Our target is an Hpt domain-containing protein from Jannaschia, possibly just one domain of it: MIDTERIAELQAEIGAEDLSCIVSVYLEEARATLAQIAAGLTEEDHARAIHFLRSGALNIGLSGVADVAGKMTCRAASSRDDCADRFRDVLDHTMAEVTDSLA

Our starting binder is this antibody Fv: VH: EVQLQQSGADLVKPGASVKLSCTASGFSLILYRIHWVKQRPEQGLEWIGRILFYYGVTKYDPKFQGKATITTDTSSNTAYLQLSSLTSEDTAVYYCASTSLFFSIDADYWGQGTSVTVSS VL: DIQMTQSPASLSASVGETVTITCRASGNIYNDLAWYQQKQGKSPQLLVYSASNLADGVPSRFSGSGSGTQYSLKINSLQPEDFGSYYCQHEEGSQWTFGGGTKLEIK

Structure prediction before any mutation:
Amino acid sequence: MIDTERIAELQAEIGAEDLSCIVSVYLEEARATLAQIAAGLTEEDHARAIHFLRSGALNIGLSGVADVAGKMTCRAASSRDDCADRFRDVLDHTMAEVTDSLA
Amino acid sequence: EVQLQQSGADLVKPGASVKLSCTASGFSLILYRIHWVKQRPEQGLEWIGRILFYYGVTKYDPKFQGKATITTDTSSNTAYLQLSSLTSEDTAVYYCASTSLFFSIDADYWGQGTSVTVSS
Amino acid sequence: DIQMTQSPASLSASVGETVTITCRASGNIYNDLAWYQQKQGKSPQLLVYSASNLADGVPSRFSGSGSGTQYSLKINSLQPEDFGSYYCQHEEGSQWTFGGGTKLEIK
Repeated sequence: MIDTERIAELQAEIGAEDLSCIVSVYLEEARATLAQIAAGLTEEDHARAIHFLRSGALNIGLSGVADVAGKMTCRAASSRDDCADRFRDVLDHTMAEVTDSLA
Repeated sequence: EVQLQQSGADLVKPGASVKLSCTASGFSLILYRIHWVKQRPEQGLEWIGRILFYYGVTKYDPKFQGKATITTDTSSNTAYLQLSSLTSEDTAVYYCASTSLFFSIDADYWGQGTSVTVSS
Repeated sequence: DIQMTQSPASLSASVGETVTITCRASGNIYNDLAWYQQKQGKSPQLLVYSASNLADGVPSRFSGSGSGTQYSLKINSLQPEDFGSYYCQHEEGSQWTFGGGTKLEIK
């Protein structure tokens, strides 16, 4: 779920406490963004939401989140809720894995 | 208005140093990275490096190690690029650009550029 | 490190024509590619992010496409204001890599 080299680099740059806060803030915003996706977005707003999720995840070393965000570029309406639920599960696992890595 | 404002043009002699500034107005750089980009006359864009504004942590392209030093002053909301041991190859326009530290697809602001001319 | 190879280096076309600029990455960049336009004497401006998404205010005659290592910027129905330089850019680990640029001249 995480890019351990990127996490270690960030931990060296800003410290474990601040990195943990940043990850928590990202995950909170990611959940809000997923709620918007599940409710339905225009094609343009969906692309922006996916870009936010993926680019932020890559920047802070959340490789599992980035991967799932990249796979959600296919907006099949019939599976939109299932994709959001799967994404939420990845977010939940990611926080635990980051916490363990920083411990 | 939201913008990055860069310092004015410099004419400098070979062997000297110059320090360029990039100040944000209308927003705080605390949660941003500042990138510096070089463009020689009639040439393309070259990435110099970036700084995590609040933390002061830098990365450089290897070609600019020892040439460029990026620093910040959080109280003035300003990032700096210092270029040392100037030669004619340092004659260029230098841009600063900001991106979110974490996650922003809309926060790429570019400064207007600073022209540096190195002449004897 | 990923290298970006952009072609052509220069291009001459008439108003109303369609042009395509290409960018090749030395490895898979997973659509993490931006296109910038730079008019003479101005700073670069974002046109396309994530390979295919138009930035705000960019006319629909611009389009980005591609995947893996091969990416393209297409400009339909060239207008006089479209001449200038174009750059692809990839970001990885908060580091930037630019393509060599394409100078677009209007005939």

The site is helical, with a hydrophobic patch around Ile14, Ile22, Val25, Tyr26 and Phe52. Nearby lie the acidic Glu9, Glu13 and Asp18, the basic Arg6, Arg48 and Arg54, and the polar His51 and Asn59. I mark binder residues VH or VL, numbered sequentially along each chain; unmarked residues are the target's.

Every structure and binding change here is a computational prediction, not an observation. Each trial modifies the best design so far, the incumbent.

## Trial 1: VH 55 and VL 49

We begin with VH Tyr55 to Phe and VL Tyr49 to Pro. The first tyrosine rests against Ile14 and Asp18, hydrogen-bonding to the latter; the second lies against His51. Following these mutations, the complex shows impaired predicted binding. No reliable pose emerges. Phenylalanine lacks the bonding hydroxyl and proline may distort the framework, so either could be responsible.

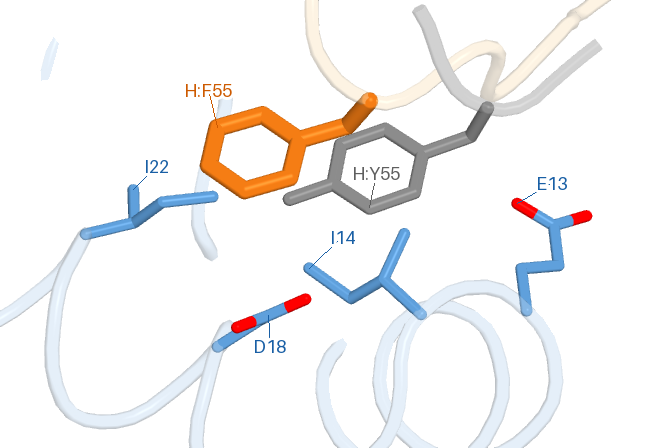
VH Tyr55 to Phe near Ile14 and Asp18, with the old side chain gray, the new one orange and target residues blue. These views use one predicted model apiece and draw its polar contacts as dashes; the description keeps to bonds found in a majority of the models.

## Trial 2: VH 102 and 103

Next come VH Phe102 to Leu and VH Phe103 to Met. The first ring touches Ile22, the second Val25, Tyr26 and Phe52. In terms of predicted binding, this makes the binder inferior to the incumbent. The pose is uncertain, but the hydrophobic patch may need at least one ring from this loop.

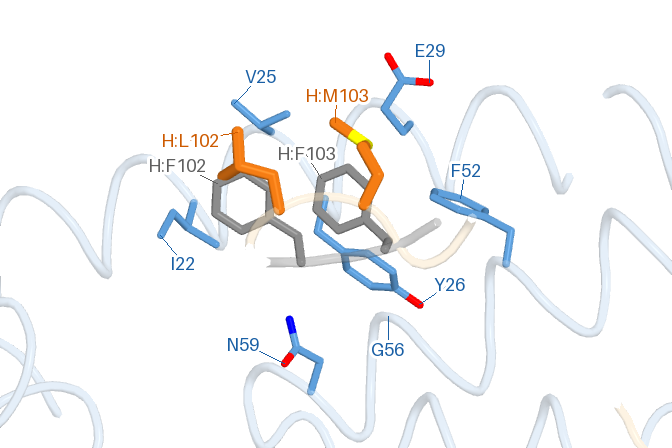
VH Phe102 to Leu and VH Phe103 to Met, with Ile22, Val25, Tyr26 and Phe52.

## Trial 3: VH 50 and VL 49

Now take VH Arg50 to Ser and VL Tyr49 to Phe. The arginine forms a salt bridge with Glu13, though close to the like-charged Arg6; the tyrosine contacts His51. Once these mutations are made, the binder is expected to grip more loosely. Without a trustworthy pose, I can only suggest that losing the bridge or the hydroxyl outweighs any relief of repulsion.

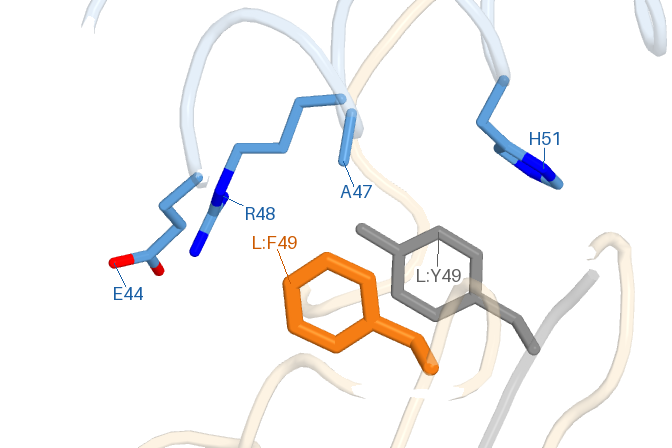
VL Tyr49 to Phe, with Ala47, Arg48 and His51.

## Trial 4: VH 33 and 105

Here we make VH Arg33 to Tyr and VH Ile105 to Gly. The arginine grazes Asn59, and the isoleucine sits against His51. The modelled complex shows impaired binding and no dependable pose. Glycine removes a packing side chain and may loosen the loop, though we cannot separate the two mutations.

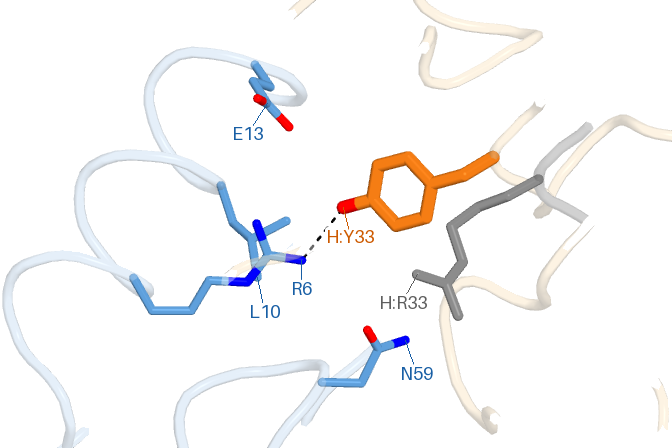
VH Arg33 to Tyr, with Arg6, Glu13 and Asn59.

## Trial 5: VH 55 and VL 49 again

VH Tyr55 to Phe returns, now with VL Tyr49 to Trp, at the contacts with Ile14, Asp18 and His51. For predicted binding, the result is inferior to the incumbent. The pose is again unresolved. The missing hydroxyl for Asp18 is a shared suspect, but tryptophan could also be too bulky.

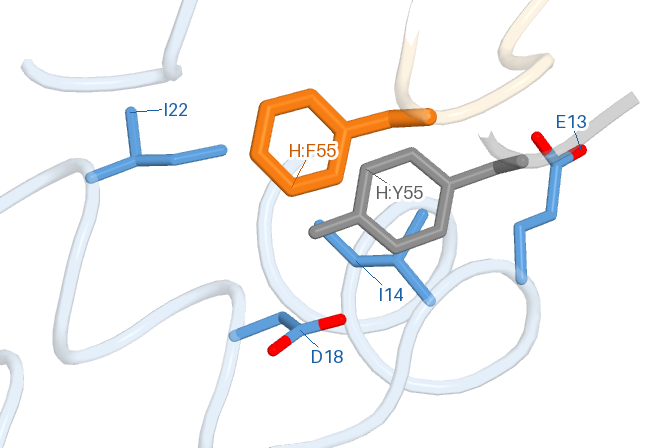
VH Tyr55 to Phe, with Glu13, Ile14, Asp18 and Ile22.

## Trial 6: VL 30 and 94

Consider VL Tyr30 to Asp and VL Ser94 to Asn. The tyrosine's backbone hydrogen-bonds to Arg54, while the serine only brushes Arg6 and Asn59. With both in place, the binder is predicted to grip more tightly, and becomes our incumbent.

VL Asp30 keeps the backbone bond and adds a salt bridge to Arg54. VL Asn94 hydrogen-bonds to Arg6 and Asn59. A complementary charge and a longer polar reach plausibly outweigh the packing VH Tyr55 loses against Asp18.

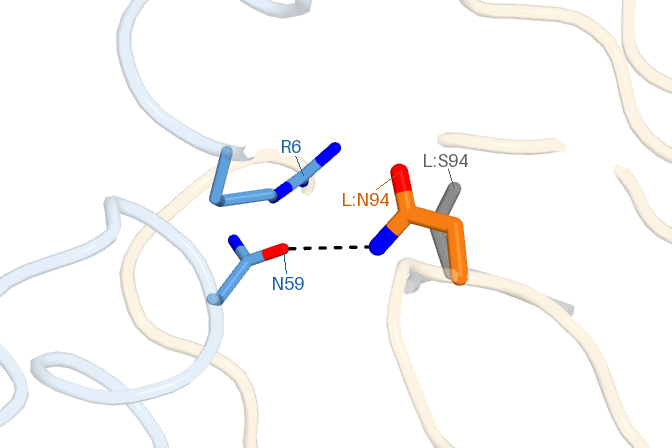
VL Ser94 to Asn, with Arg6 and Asn59.

## Trial 7: VH 33 and 103

We pair VH Arg33 to Tyr with VH Phe103 to Asn. The arginine now hydrogen-bonds to Asn59; the phenylalanine covers Val25, Tyr26 and Phe52. Following these mutations, the complex shows improved predicted binding, and both carry forward.

VH Tyr33 hydrogen-bonds to Arg6 and Asn59, and VH Asn103 to His51. Notice that VH Phe102 takes over Val25 and Tyr26, leaving Ile14. VH Tyr55 regains its Asp18 packing, while VH Arg50 and VH Leu52 lose Glu13. One ring apparently suffices here, freeing its neighbor for polar bonding.

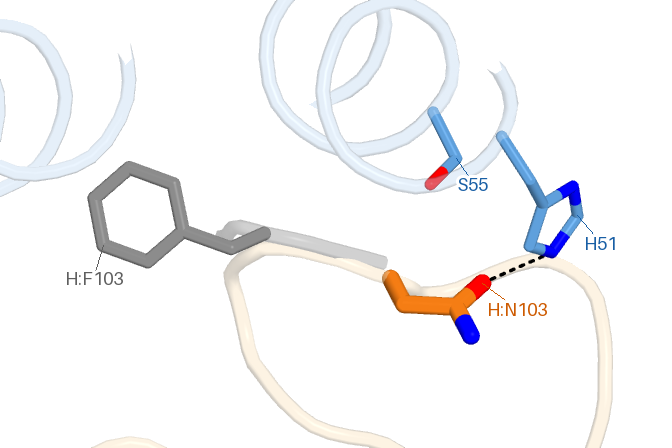
VH Phe103 to Asn near His51 and Ser55, with the old binder laid onto the new pose.

## Trial 8: VH 103 and VL 53

Next are VH Asn103 to Thr and VL Asn53 to Phe. These asparagines bond to His51 and rest on Ala47, respectively. In binding terms, the prediction puts this binder far below the incumbent. No credible pose appears. Branched threonine may miss His51, or phenylalanine may crowd the helix.

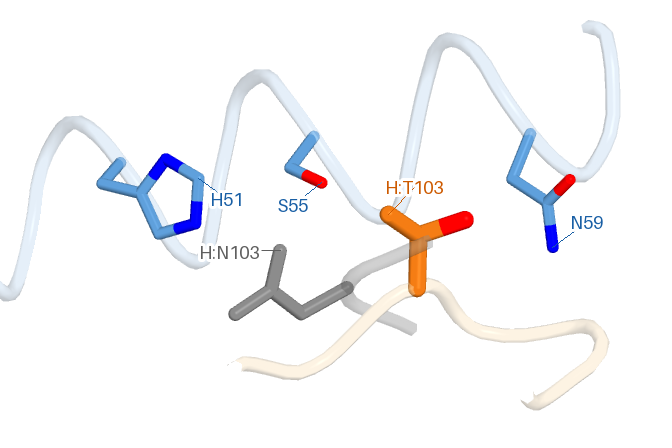
VH Asn103 to Thr, with His51, Ser55 and Asn59.

## Trial 9: VH 31 and 59

We try VH Leu31 to Tyr and VH Lys59 to Tyr. The leucine touches Ile22; the lysine pairs with Glu9, near Arg6. Once both are made, the binder is expected to grip far more loosely. VH Tyr31 still touches Ile22, but VH Tyr59 finds no lasting partner, and VH Tyr33 loses its Asn59 bond. The lost polar links are the likely cost.

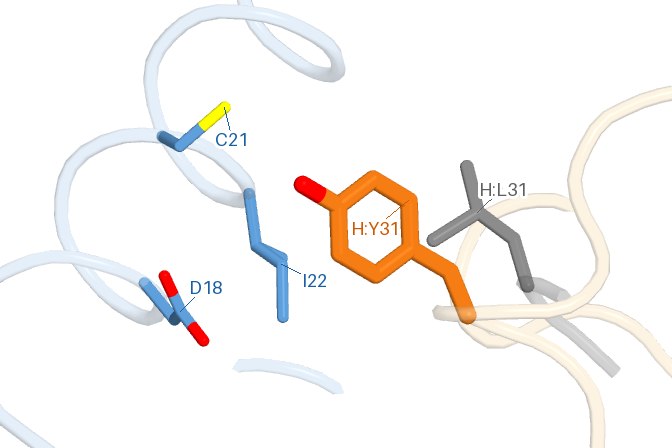
VH Leu31 to Tyr, with Asp18, Cys21 and Ile22.

## Trial 10: VH 52 and VL 93

Now come VH Leu52 to Trp and VL Gly93 to Leu. The leucine scarcely reaches Ile14, and the glycine has no stable contact. The computed complex shows improved binding, giving us a new incumbent.

VH Trp52 spans Leu10, Ile14 and Ile22, while VL Leu93 lies against Arg6. VH Phe102 adds contact with Gly56, and VH Lys59 no longer sits close to Arg6. Both larger side chains seem to fill unused space, with the broad indole suiting an aliphatic surface.

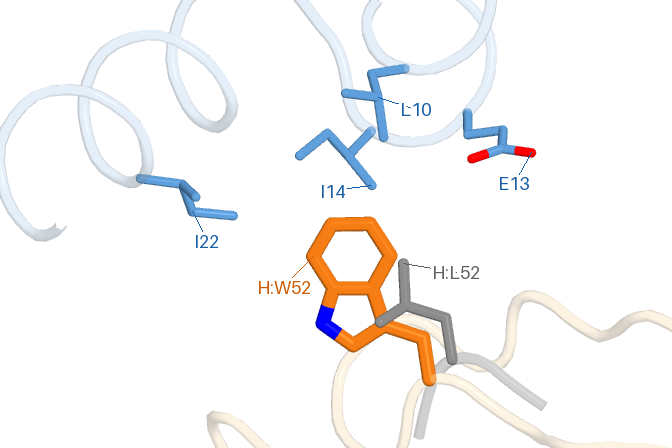
VH Leu52 to Trp, with Leu10, Ile14 and Ile22.

## Trial 11: VL 49 and 50

We make VL Tyr49 to Ala and VL Ser50 to Met. Both old residues meet His51, one by packing, one by a hydrogen bond. For predicted binding, the binder is far inferior to the incumbent. VL Ala49 loses contact, and VL Met50 leans on Ala47 and His51 without that bond. New contacts from VL Leu54 to Arg48 and VL Leu93 to Leu58 apparently cannot compensate.

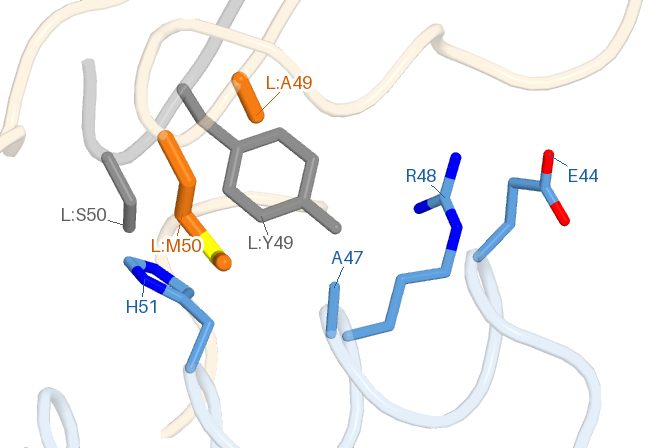
VL Tyr49 to Ala and VL Ser50 to Met, with Ala47, Arg48 and His51.

## Trial 12: VL 50 and 93

Here VL Ser50 to Met accompanies VL Leu93 to Ala, altering the bond to His51 and the packing on Arg6. With these mutations, the modelled grip is looser. VL Met50 touches His51 and Arg54, while VL Ala93 only skims Arg6 and Asn59. VL Asp30 regains a backbone bond to Arg54, but VH Tyr33 loses Asn59. Both methionine trials suggest that bulk poorly replaces serine's hydrogen bond, though neither isolates it.

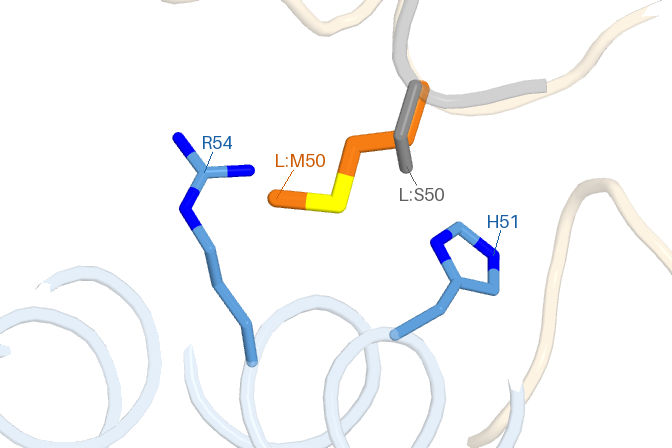
VL Ser50 to Met, with His51 and Arg54.

## Trial 13: VH 55 and VL 93

Take VH Tyr55 to Thr and VL Leu93 to Lys. The tyrosine engages Ile14 and Asp18, the leucine Arg6. Following these mutations, predicted binding is severely impaired. There is no reliable pose to inspect, but threonine may fall short of Asp18, and lysine may repel Arg6.

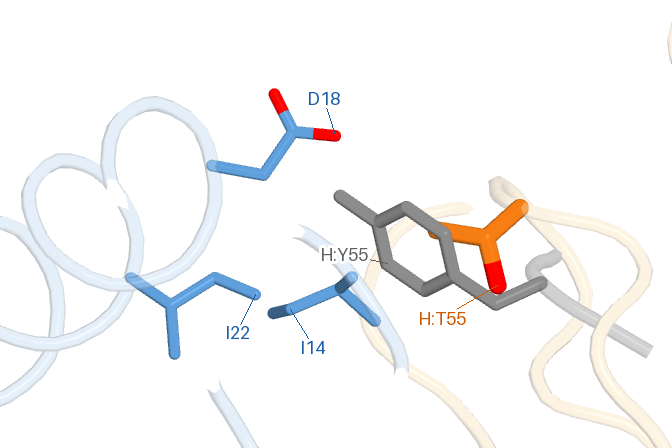
VH Tyr55 to Thr, with Ile14, Asp18 and Ile22.

## Trial 14: VH 102 and VL 32

We turn to VH Phe102 to Tyr and VL Asp32 to Asn. The ring contacts Ile22, Val25, Tyr26, Phe52, Gly56 and Ile60; the aspartate salt-bridges to Arg54. In terms of predicted binding, this binder is inferior to the incumbent.

VH Tyr102 hydrogen-bonds to Ile22's backbone but stops packing against Ile22, Gly56 and Ile60. VL Asn32 holds Arg54 with just a neutral hydrogen bond. Reduced packing and lost charge may both contribute.

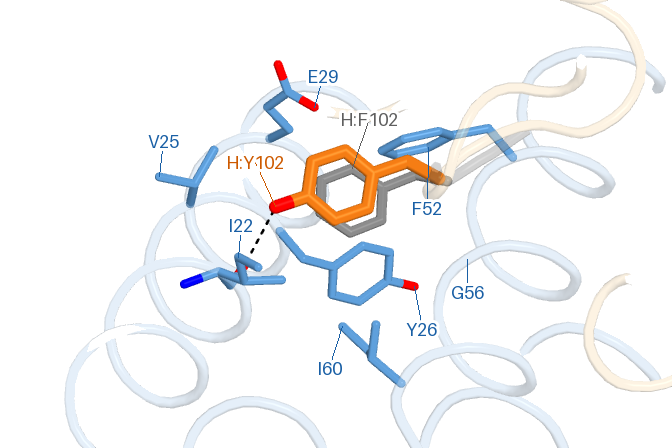
VH Phe102 to Tyr, with Ile22, Val25, Tyr26, Phe52 and Ile60.

## Trial 15: VH 52 and VL 56

Next are VH Trp52 to Arg and VL Asp56 to His. The tryptophan covers Leu10, Ile14 and Ile22; the aspartate now only grazes Arg48. Once these are made, the binder is predicted to grip far more loosely. VH Arg52 hardly reaches Ile22. VL His56 bonds to Glu44 and VH Leu101 gains Ile60, but uncovering the hydrophobic surface probably costs more.

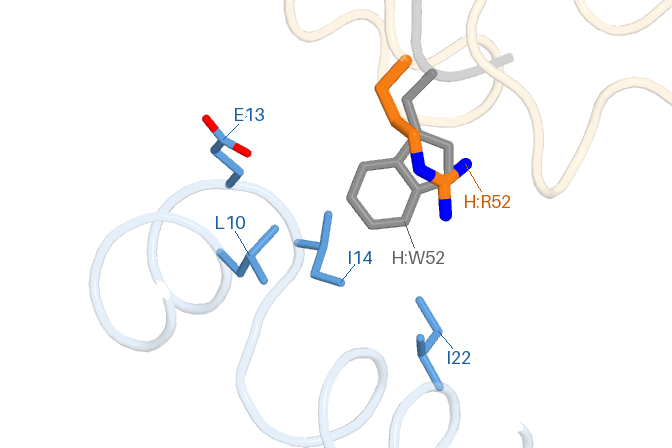
VH Trp52 to Arg, with Leu10, Ile14 and Ile22.

## Trial 16: VL 54 and 55

Consider VL Leu54 to Gln and VL Ala55 to Leu, where neither old residue steadily contacts the target. The complex shows essentially unchanged predicted binding, so the incumbent stays. The new residues also remain out of contact, which probably explains the tie. Elsewhere, VH Asn103 gains contacts with His51 and Ser55, while VH Phe102 loses packing against Gly56.

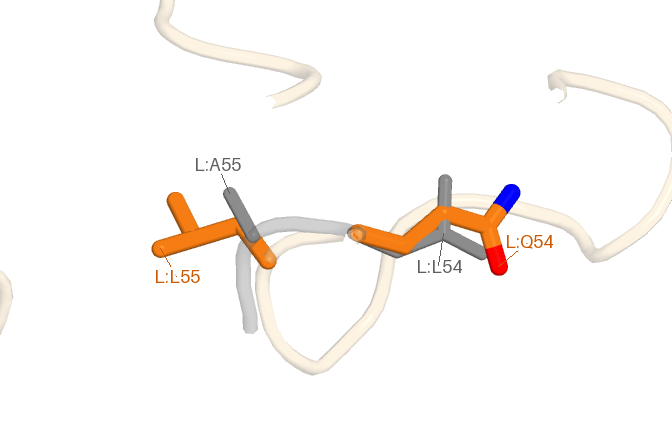
VL Leu54 to Gln and VL Ala55 to Leu, with no target residue near enough to draw.

## What this target wants

The best design comes from trial 10, with a confidently modelled interface and far better predicted binding than the start. It carries VH Tyr33, Trp52 and Asn103, plus VL Asp30, Leu93 and Asn94.

Here is its sequence: VH: EVQLQQSGADLVKPGASVKLSCTASGFSLILYYIHWVKQRPEQGLEWIGRIWFYYGVTKYDPKFQGKATITTDTSSNTAYLQLSSLTSEDTAVYYCASTSLFNSIDADYWGQGTSVTVSS VL: DIQMTQSPASLSASVGETVTITCRASGNIDNDLAWYQQKQGKSPQLLVYSASNLADGVPSRFSGSGSGTQYSLKINSLQPEDFGSYYCQHEELNQWTFGGGTKLEIK

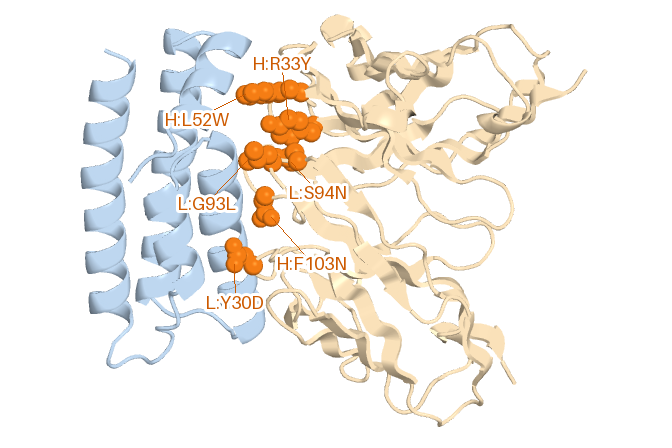
The final complex, with the target pale blue, the binder pale orange and mutated side chains as orange spheres.

Because the mutations came in pairs, individual credit remains an inference. The predictions favor large hydrophobic rings at the center: VH Trp52 over Leu10, Ile14 and Ile22, and VH Phe102 against Val25, Tyr26, Phe52 and their neighbors. VH Tyr55 supplies both a ring for Ile14 and a hydroxyl for Asp18.

They also favor surrounding His51, with hydrogen bonds from VH Asn103, VH Ser104 and VL Ser50 and packing from VH Ile105 and VL Tyr49. Asn59 takes hydrogen bonds from VH Tyr33, VL Asn94 and the VH Leu101 backbone. Arg6 suits the uncharged VL Leu93, while Glu9 and Arg54 suit opposite charges at VH Lys59 and VL Asp32.

On these predictions, avoid adding polarity to the hydrophobic patch, neutralizing those two salt bridges, or stripping His51 of its partners.